# Design review: a minibinder for ABC-three component system middle component 7

The target was ABC-three component system middle component 7 from Bacillota, possibly a single domain of that protein.

Target sequence: MKLPNKVTPFKESIIAKFVPVLDKLRSESLSPSELYKAVKTKVNGISEFMEILVCLFLLEKIELAEHEEVIQYVKDDKE

The site spanned helical residues from Pro32 to Leu58 and the strands and loops that follow, through Ile71, mixing hydrophobic, polar and charged side chains.

Starting binder, 93 residues: KSRKKKLKNFLKLNDDDDDLDDEDEREEAIEDIALSTKRMTKLLKILKKIVKDADDDDESRKKKLLKAIKKVKTFLLRIIALFLRFIAKKKKQ

Modelled complex:
């Protein structure tokens, strides 16, 4: 079995950057621009930030609230 | 009033406020968004083709994956629209 080998350390991987984004959204729902400002120092530009959002959406951990135009944390309630 | 406005602008330069006010930052953000959109759209197209062309023994799972890809594309487009509206709103002000 080959261990997951990254070209970069875990701290530099995109997966490690999920945590600060989710932590912020756990405490409050923010618009995309406000969320970016809150985690700007933890991500490499808007490009990476958008990739993180897509990944978190795929994982069903975030969603975009239509009326308020904010990203909100999805509690894992059964459908 | 004019003097107070000049002082506020001077303080803003010293404070290095990190809003998207700078024209260079705004243009860079737009370019970043366009690049990211192109990369993500291309990736989603590739994934869609792989799922459609796969010799998959589970048609229900195949349908589910295609639906998930469409949901991700819709989500991405909505996020892009919100970023572009924010940037455009700042320019008007």
């Amino acid at each position: 079995m080959k261990l997951p080998n990254k070209v970069t350390p875990f701290k530099e991987s995109i997966i490690a950057k999920f945590v600060p984004v989710l932590d912020k959204l756990r405490s409050e729902s923010l618009s995309p621009s406000e969320l970016y400002k809150a985690v700007k120092t933890k991500v490499n530009g808007i490009s990476e930030f958008m990739e993180i959002l897509v990944c978190l959406f795929l994982l069903e951990k975030i969603e975009l609230a239509e009326h308020e135009e904010v990203i909100q944390y999805v509690k894992d309630d059964k459908e | 009033k004019s003097r107070k406005k000049k002082l506020k602008n001077f303080l803003k330069l010293n404070d290095d406020d990190d809003d998207l006010d700078d024209e260079d930052e705004r243009e860079e953000a737009i370019e970043d968004i366009a690049l990211s959109t192109k990369r993500m759209t291309k990736l989603l197209k590739i994934l869609k083709k792989i799922v459609k062309d796969a010799d998959d023994d589970d048609e229900s799972r195949k349908k589910k994956l295609l639906k998930a890809i469409k949901k991700v594309k819709t989500f991405l487009l909505r996020i892009i629209a919100l970023f572009l509206r924010f940037i455009a709103k700042k320019k008007k002000q």

All structures and binding outcomes here were computed from models, not measured. Each step mutated the best design so far, called the reference, which at first had no reliable placement on the target.

## 1. Positions 79 and 85

Binder Ile79 went to Lys and Arg85 to Asp, both in helix 4, where neither had dependable contacts. This binder was predicted to stick to the target less well than the reference. It too lacked a credible pose, so contacts could not explain the drop.

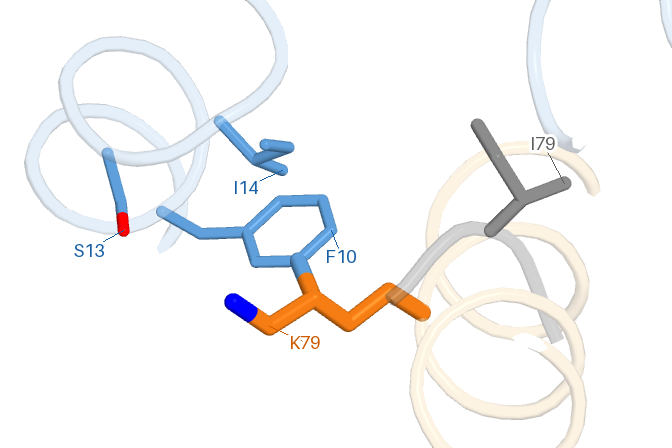
Ile79 to Lys near target Phe10, Ser13 and Ile14, with the old binder laid onto the new pose (old side chain gray, new orange, target blue). Only one of the repeated predictions is pictured each time, with dashes for its possible hydrogen bonds; the description keeps to bonds found in a majority of the models.

## 2. Positions 19, 32 and 36

Binder Asp19 went to Ile in a loop, with Asp32 to His and Ser36 to Met in helix 3. None had established partners. The variant looked like a worse binder than the reference in the predictions. Its placement stayed uncertain, leaving no structural explanation.

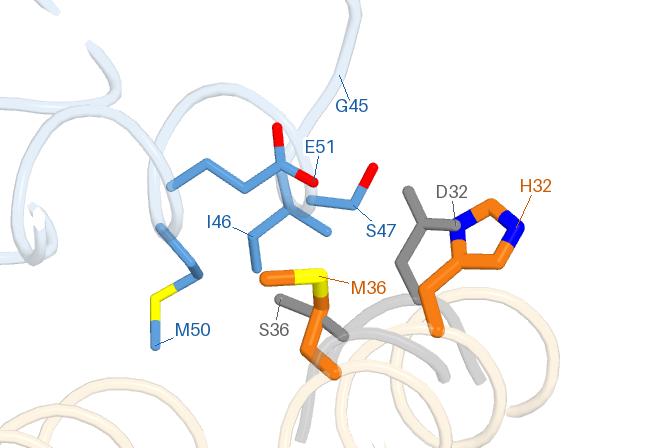
Ser36 to Met and Asp32 to His, with target Ile46, Ser47, Met50 and Glu51.

## 3. Positions 83 and 86

Binder Phe83 went to Leu and Phe86 to Trp, two helix 4 positions with no defined contacts. These mutations yielded a far tighter predicted binder, which became the reference.

A well-defined pose emerged, with Leu83 against target Pro32, Ile46 and Met50, and Trp86 against Ser33, Tyr36 and Lys37. Leucine may have fitted the hydrophobic patch better than a rigid ring, while tryptophan offered a broad face to the tyrosine and the lysine's carbon chain. Their contributions could not be separated.

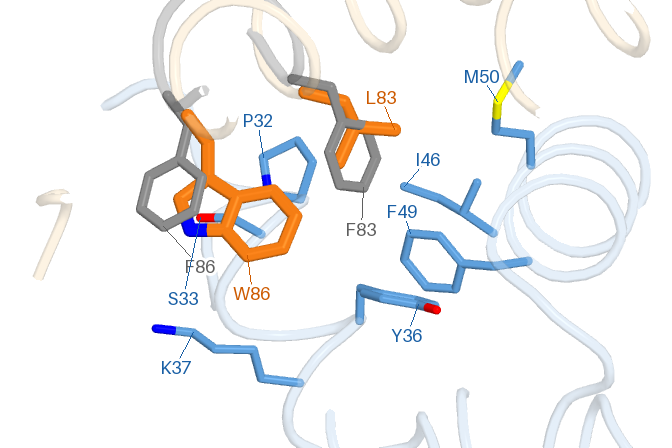
Phe83 to Leu and Phe86 to Trp, with target Pro32, Tyr36, Lys37, Ile46 and Met50.

## 4. Positions 32 and 40

In helix 3, binder Asp32 went to Phe and Met40 to Tyr. Asp32 had touched target Ile46, and Met40 had rested on Met50, Glu51 and Val54. Predicted affinity fell far below the reference, and no reliable pose remained. Either ring may have been too bulky to sit between the helices.

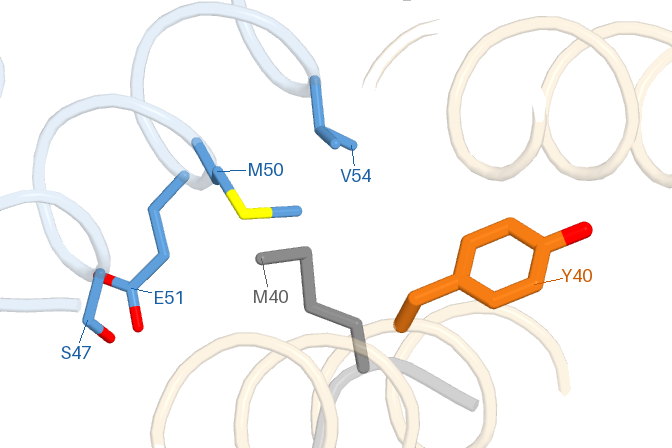
Met40 to Tyr, with target Ser47, Met50, Glu51 and Val54.

## 5. Positions 47 and 68

Binder Leu47 went to Met in helix 3 and Ala68 to Leu in helix 4. Neither had consistently touched the target. This binder was expected to stick about as well as the reference, which was retained. Met47 stayed out of contact, while the longer Leu68 reached target Leu58 without a net benefit for the pair.

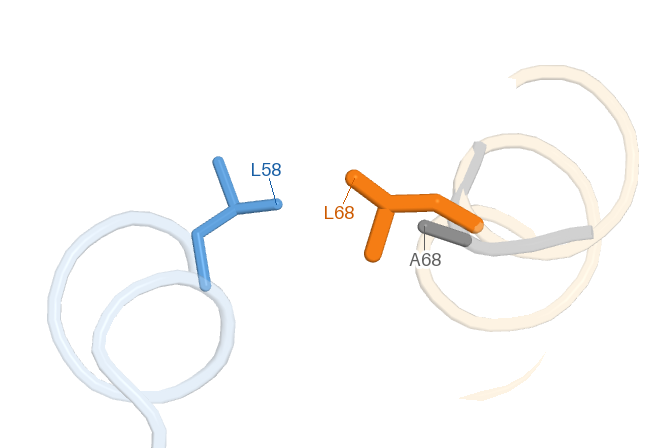
Ala68 to Leu, with target Leu58.

## 6. Positions 43 and 79

Binder Leu43 went to Pro and Ile79 to Phe. Leu43, in helix 3, had no lasting target contact, whereas Ile79 nestled against target Pro32, Leu53 and Ile71. The variant looked like a much worse binder in the model and had no trustworthy placement. Proline could have disrupted the helix, or phenylalanine could have overfilled the hydrophobic pocket.

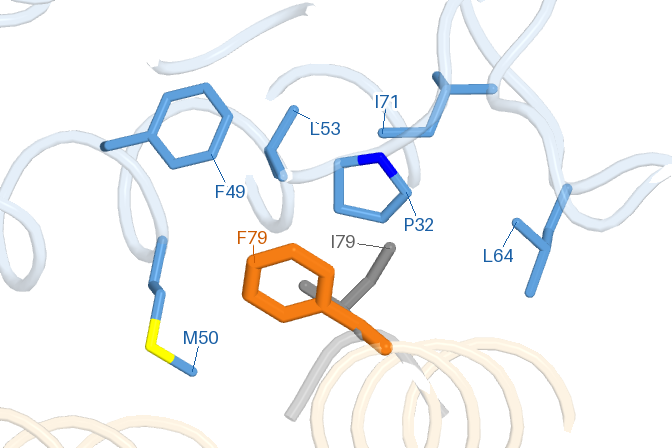
Ile79 to Phe, with target Pro32, Leu53, Leu64 and Ile71.

## 7. Positions 40 and 82

Binder Met40 went to Leu and Leu82 to Ser. Met40 had covered target Met50, Glu51 and Val54, and Leu82, in helix 4, had contacted Pro32, Leu64 and Glu69. The mutations yielded a binder computed to be roughly equivalent to the reference, and were not kept.

Leu40 only grazed Val54. Ser82 gave up Leu64 but hydrogen-bonded to Glu69, and binder Arg78 exchanged its salt bridge with target Glu66 for a hydrogen bond to the Ala65 backbone. Gains and losses may have cancelled.

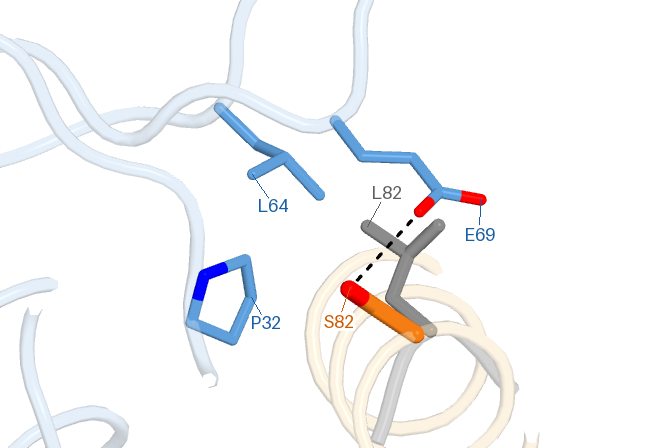
Leu82 to Ser, with target Pro32, Leu64 and Glu69.

## 8. Positions 78 and 82

Binder Arg78 went to Leu and Leu82 to Phe. Arg78 had lain against target Leu64 and formed a salt bridge with Glu66, while Leu82 touched Pro32, Leu64 and Glu69. Modelled affinity fell sharply, and the pose became unreliable. Leucine could not replace arginine's polar interactions, and the added ring may have compounded that loss.

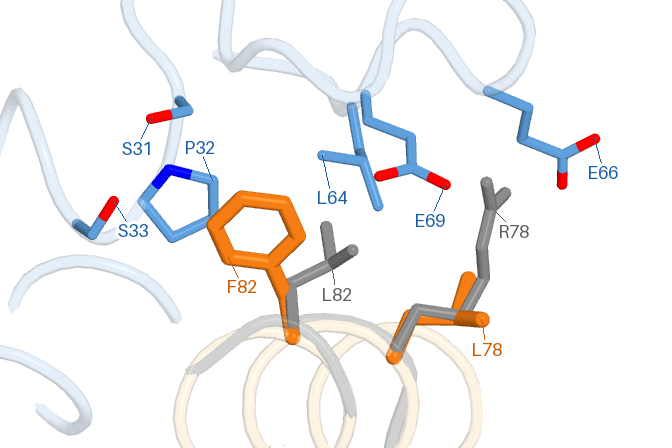
Leu82 to Phe and Arg78 to Leu, with target Pro32, Leu64, Glu66 and Glu69.

## 9. Positions 75 and 83

In helix 4, binder Phe75 went to Leu and Leu83 to Tyr. Phe75 had contacted target Leu53, Phe57 and Leu64, and Leu83 had contacted Pro32, Ile46 and Met50. This binder was predicted to stick far less well than the reference, with no convincing pose. Shrinking residue 75 may have left a gap, while tyrosine brought a ring and a hydroxyl to a nonpolar patch.

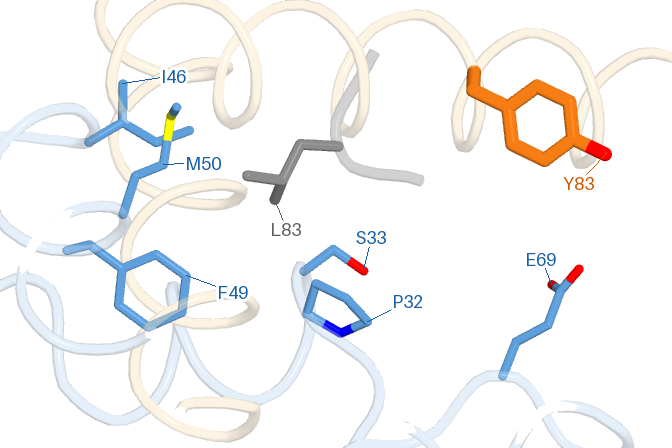
Leu83 to Tyr near target Pro32, Ile46 and Met50, with the variant laid onto the earlier pose.

## 10. Positions 32 and 72

Binder Asp32, beside target Ile46, went to Asn. Val72, in helix 4 against target Phe57 and Leu58, went to Ala. The modelled variant looked like neither a better nor a worse binder, so the reference stood. Asn32 brushed Ile46 and Ser47, and Ala72 kept both partners, suggesting that a methyl group sufficed there.

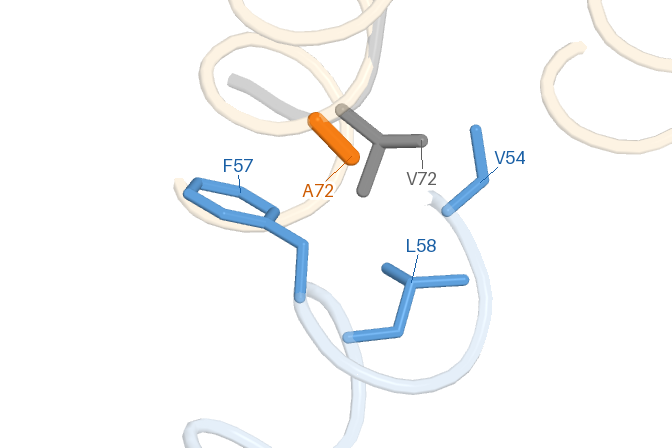
Val72 to Ala, with target Val54, Phe57 and Leu58.

## 11. Positions 36 and 82

Binder Ser36 went to Lys and Leu82 to Asp. Ser36 had sat against target Ser47 and Met50, and Leu82 against Pro32, Leu64 and Glu69. These mutations yielded a much looser predicted binder that could not be placed with confidence. Aspartate may have been repelled by Glu69, and lysine may have crowded the close approach of helix 3.

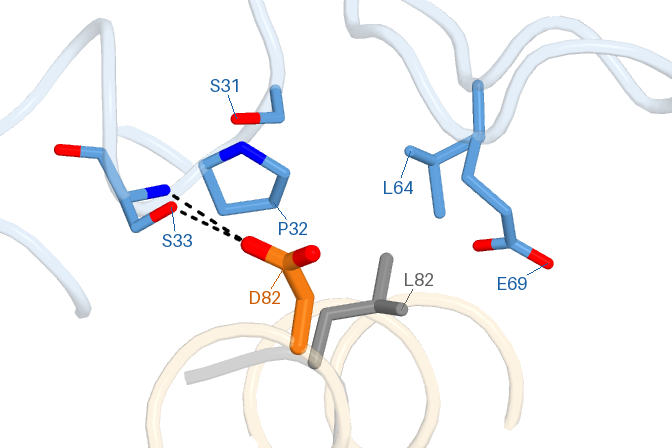
Leu82 to Asp, with target Pro32, Leu64 and Glu69.

## 12. Positions 36 and 82

Binder Ser36, facing target Ser47 and Met50, went to His, and Leu82, facing Pro32, Leu64 and Glu69, went to Phe. Expected affinity fell relative to the reference.

His36 added a hydrogen bond to target Glu51, and Phe82 spread onto Ser31 and Ser33 while leaving Leu64. Binder Met40, however, lost Met50 and Glu51, so the extra bulk may have displaced useful packing. Because a pose survived with Phe82, the loss of Arg78 probably contributed to the collapse in step 8.

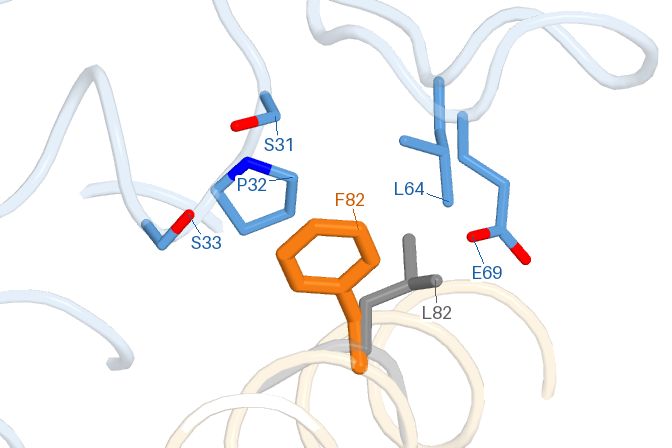
Leu82 to Phe, with target Ser31, Pro32, Ser33 and Glu69.

## 13. Positions 40 and 72

Binder Met40 went to Leu and Val72 to Ala. The former had touched target Met50, Glu51 and Val54, the latter Phe57 and Leu58. This binder was predicted to stick better than the reference and replaced it.

Both positions kept their partners, and binder Ser36 gained a hydrogen bond to the target Ser47 backbone. The more compact side chains may have let the helices settle closer. Each mutation had appeared in a neutral pair, in steps 7 and 10, so the benefit seemed to depend on context.

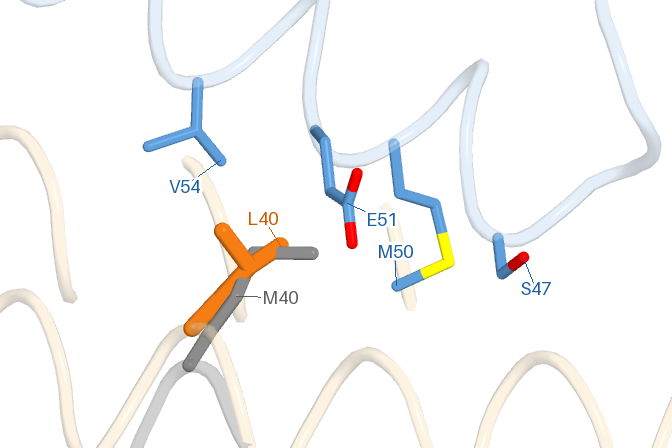
Met40 to Leu, with target Met50, Glu51 and Val54.

## 14. Positions 68 and 71

In helix 4, binder Ala68 went to Leu and Lys71 to Arg. Ala68 had only skimmed target Phe57 and Leu58, while Lys71 leaned on Phe57. The variant looked like a better binder computationally and became the reference.

Leu68 packed against Leu58 and Glu60, and Arg71 stayed on Phe57, whose ring may suit a flat guanidinium group. Leu68 had brought no net gain in step 5, so Arg71 or the intervening mutations may have mattered.

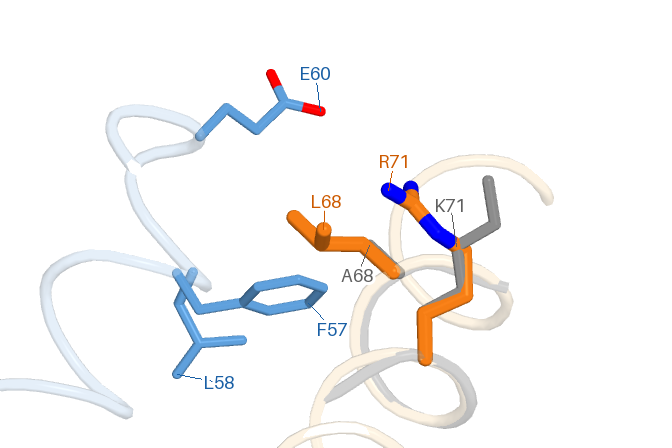
Ala68 to Leu and Lys71 to Arg, with target Phe57, Leu58 and Glu60.

## 15. Positions 36, 39 and 68

Binder Ser36 went to Arg, Arg39 to His and Leu68 to Phe. Ser36 had hydrogen-bonded to target Ser47 and touched Met50, Arg39 in helix 3 had lightly touched Glu51, and Leu68 had contacted Leu58 and Glu60. The mutations yielded a far looser binder in the model.

Arg36 kept both neighbors but lacked the hydrogen bond, His39 made no consistent contact, and Phe68 added Phe57. Crowding at position 36 was plausible, though the contacts did not explain so large a drop.

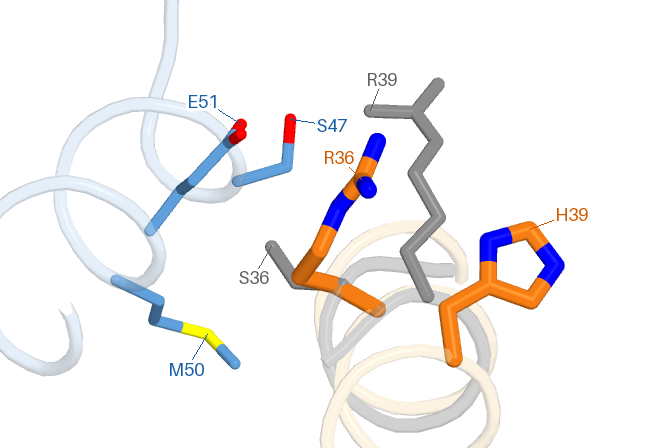
Ser36 to Arg and Arg39 to His, with target Ser47, Met50 and Glu51.

## 16. Positions 27, 36 and 82

Binder Glu27 went to Arg, Ser36 to Ala and Leu82 to Ser. Glu27, in helix 3, had no regular partner. Ser36 had touched target Met50 and hydrogen-bonded to Ser47, and Leu82 had contacted Pro32, Leu64 and Glu69. Predicted affinity rose, making this the reference.

Arg27 remained out of contact. Ala36 kept Ser47 and Met50 without the hydrogen bond, suggesting that small size mattered more. Ser82 stayed on Pro32 and hydrogen-bonded to Glu69, and binder Phe75 gained target Val54. No single mutation could be credited.

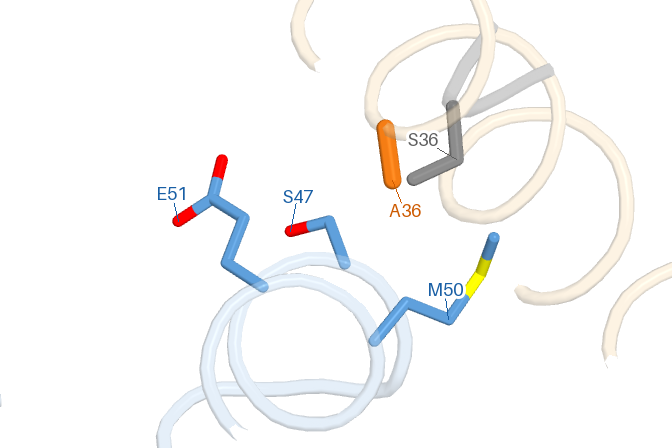
Ser36 to Ala, with target Ser47, Met50 and Glu51.

## 17. Positions 39 and 85

Binder Arg39 went to Trp and Arg85 to Lys. The arginines had formed salt bridges with target Glu51 and Glu69, respectively. This binder was expected to stick less well than the reference and was set aside.

Trp39 lay against target Met1 and Glu51, Lys85 found no stable partner, and binder Phe75 lost Val54. Losing both salt bridges was the likely cost, even though lysine preserved the charge.

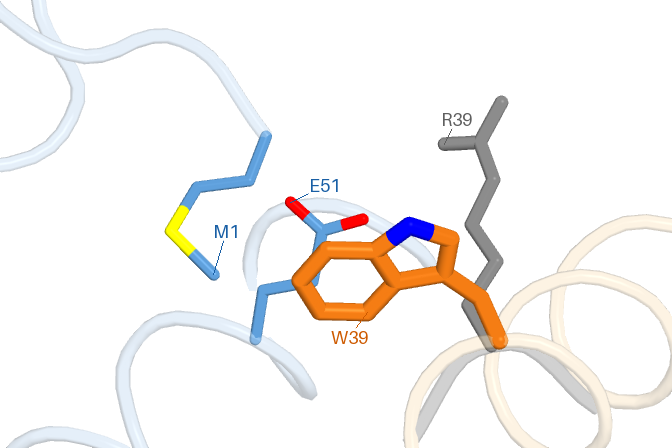
Arg39 to Trp, with target Met1 and Glu51.

## The best design

The step 16 design was best overall, combining the mutations from steps 3, 13, 14 and 16. It had a confidently modelled interface and far better predicted binding than the start.

Final sequence: KSRKKKLKNFLKLNDDDDDLDDEDERREAIEDIALATKRLTKLLKILKKIVKDADDDDESRKKKLLKLIKRAKTFLLRIIASLLRWIAKKKKQ

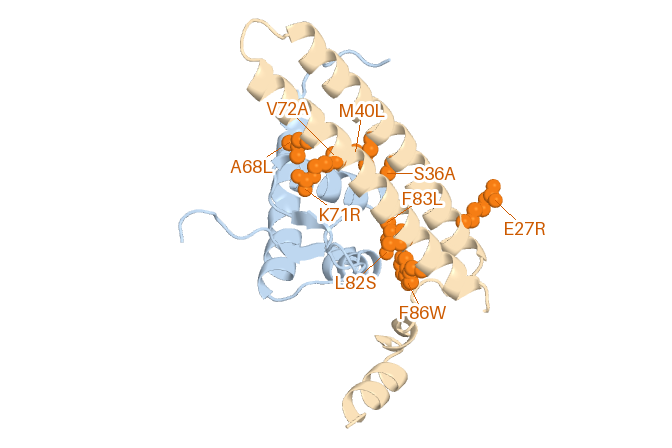
The final complex, with the target pale blue, the binder pale orange and side chains that differ from the start as orange spheres.

## What this target wants

The predictions favored two binder helices covering a hydrophobic surface. On helix 4, aromatic Phe75 covered target Leu53, Val54, Phe57 and Leu64, while aliphatic Ile79 and Leu83 met the region around Pro32. Trp86 lay on target Tyr36 and Lys37. Toward the other end, binder Leu68, Arg71 and a small Ala72 surrounded target Phe57 and Leu58. On helix 3, the models favored a small residue at 36 and leucine at 40, both against target Met50.

The favored rim was polar: binder Arg39 paired with target Glu51, Ser82 and Arg85 with Glu69, and Arg78 with the Ala65 backbone.

The predictions argued against large residues at binder position 36, aromatic rings at 32, 40, 79, 82 or 83, aspartate at 82, proline within helix 3, shrinking Phe75 and replacing the rim arginines. Because mutations always came in groups, each of these cautions remained an inference.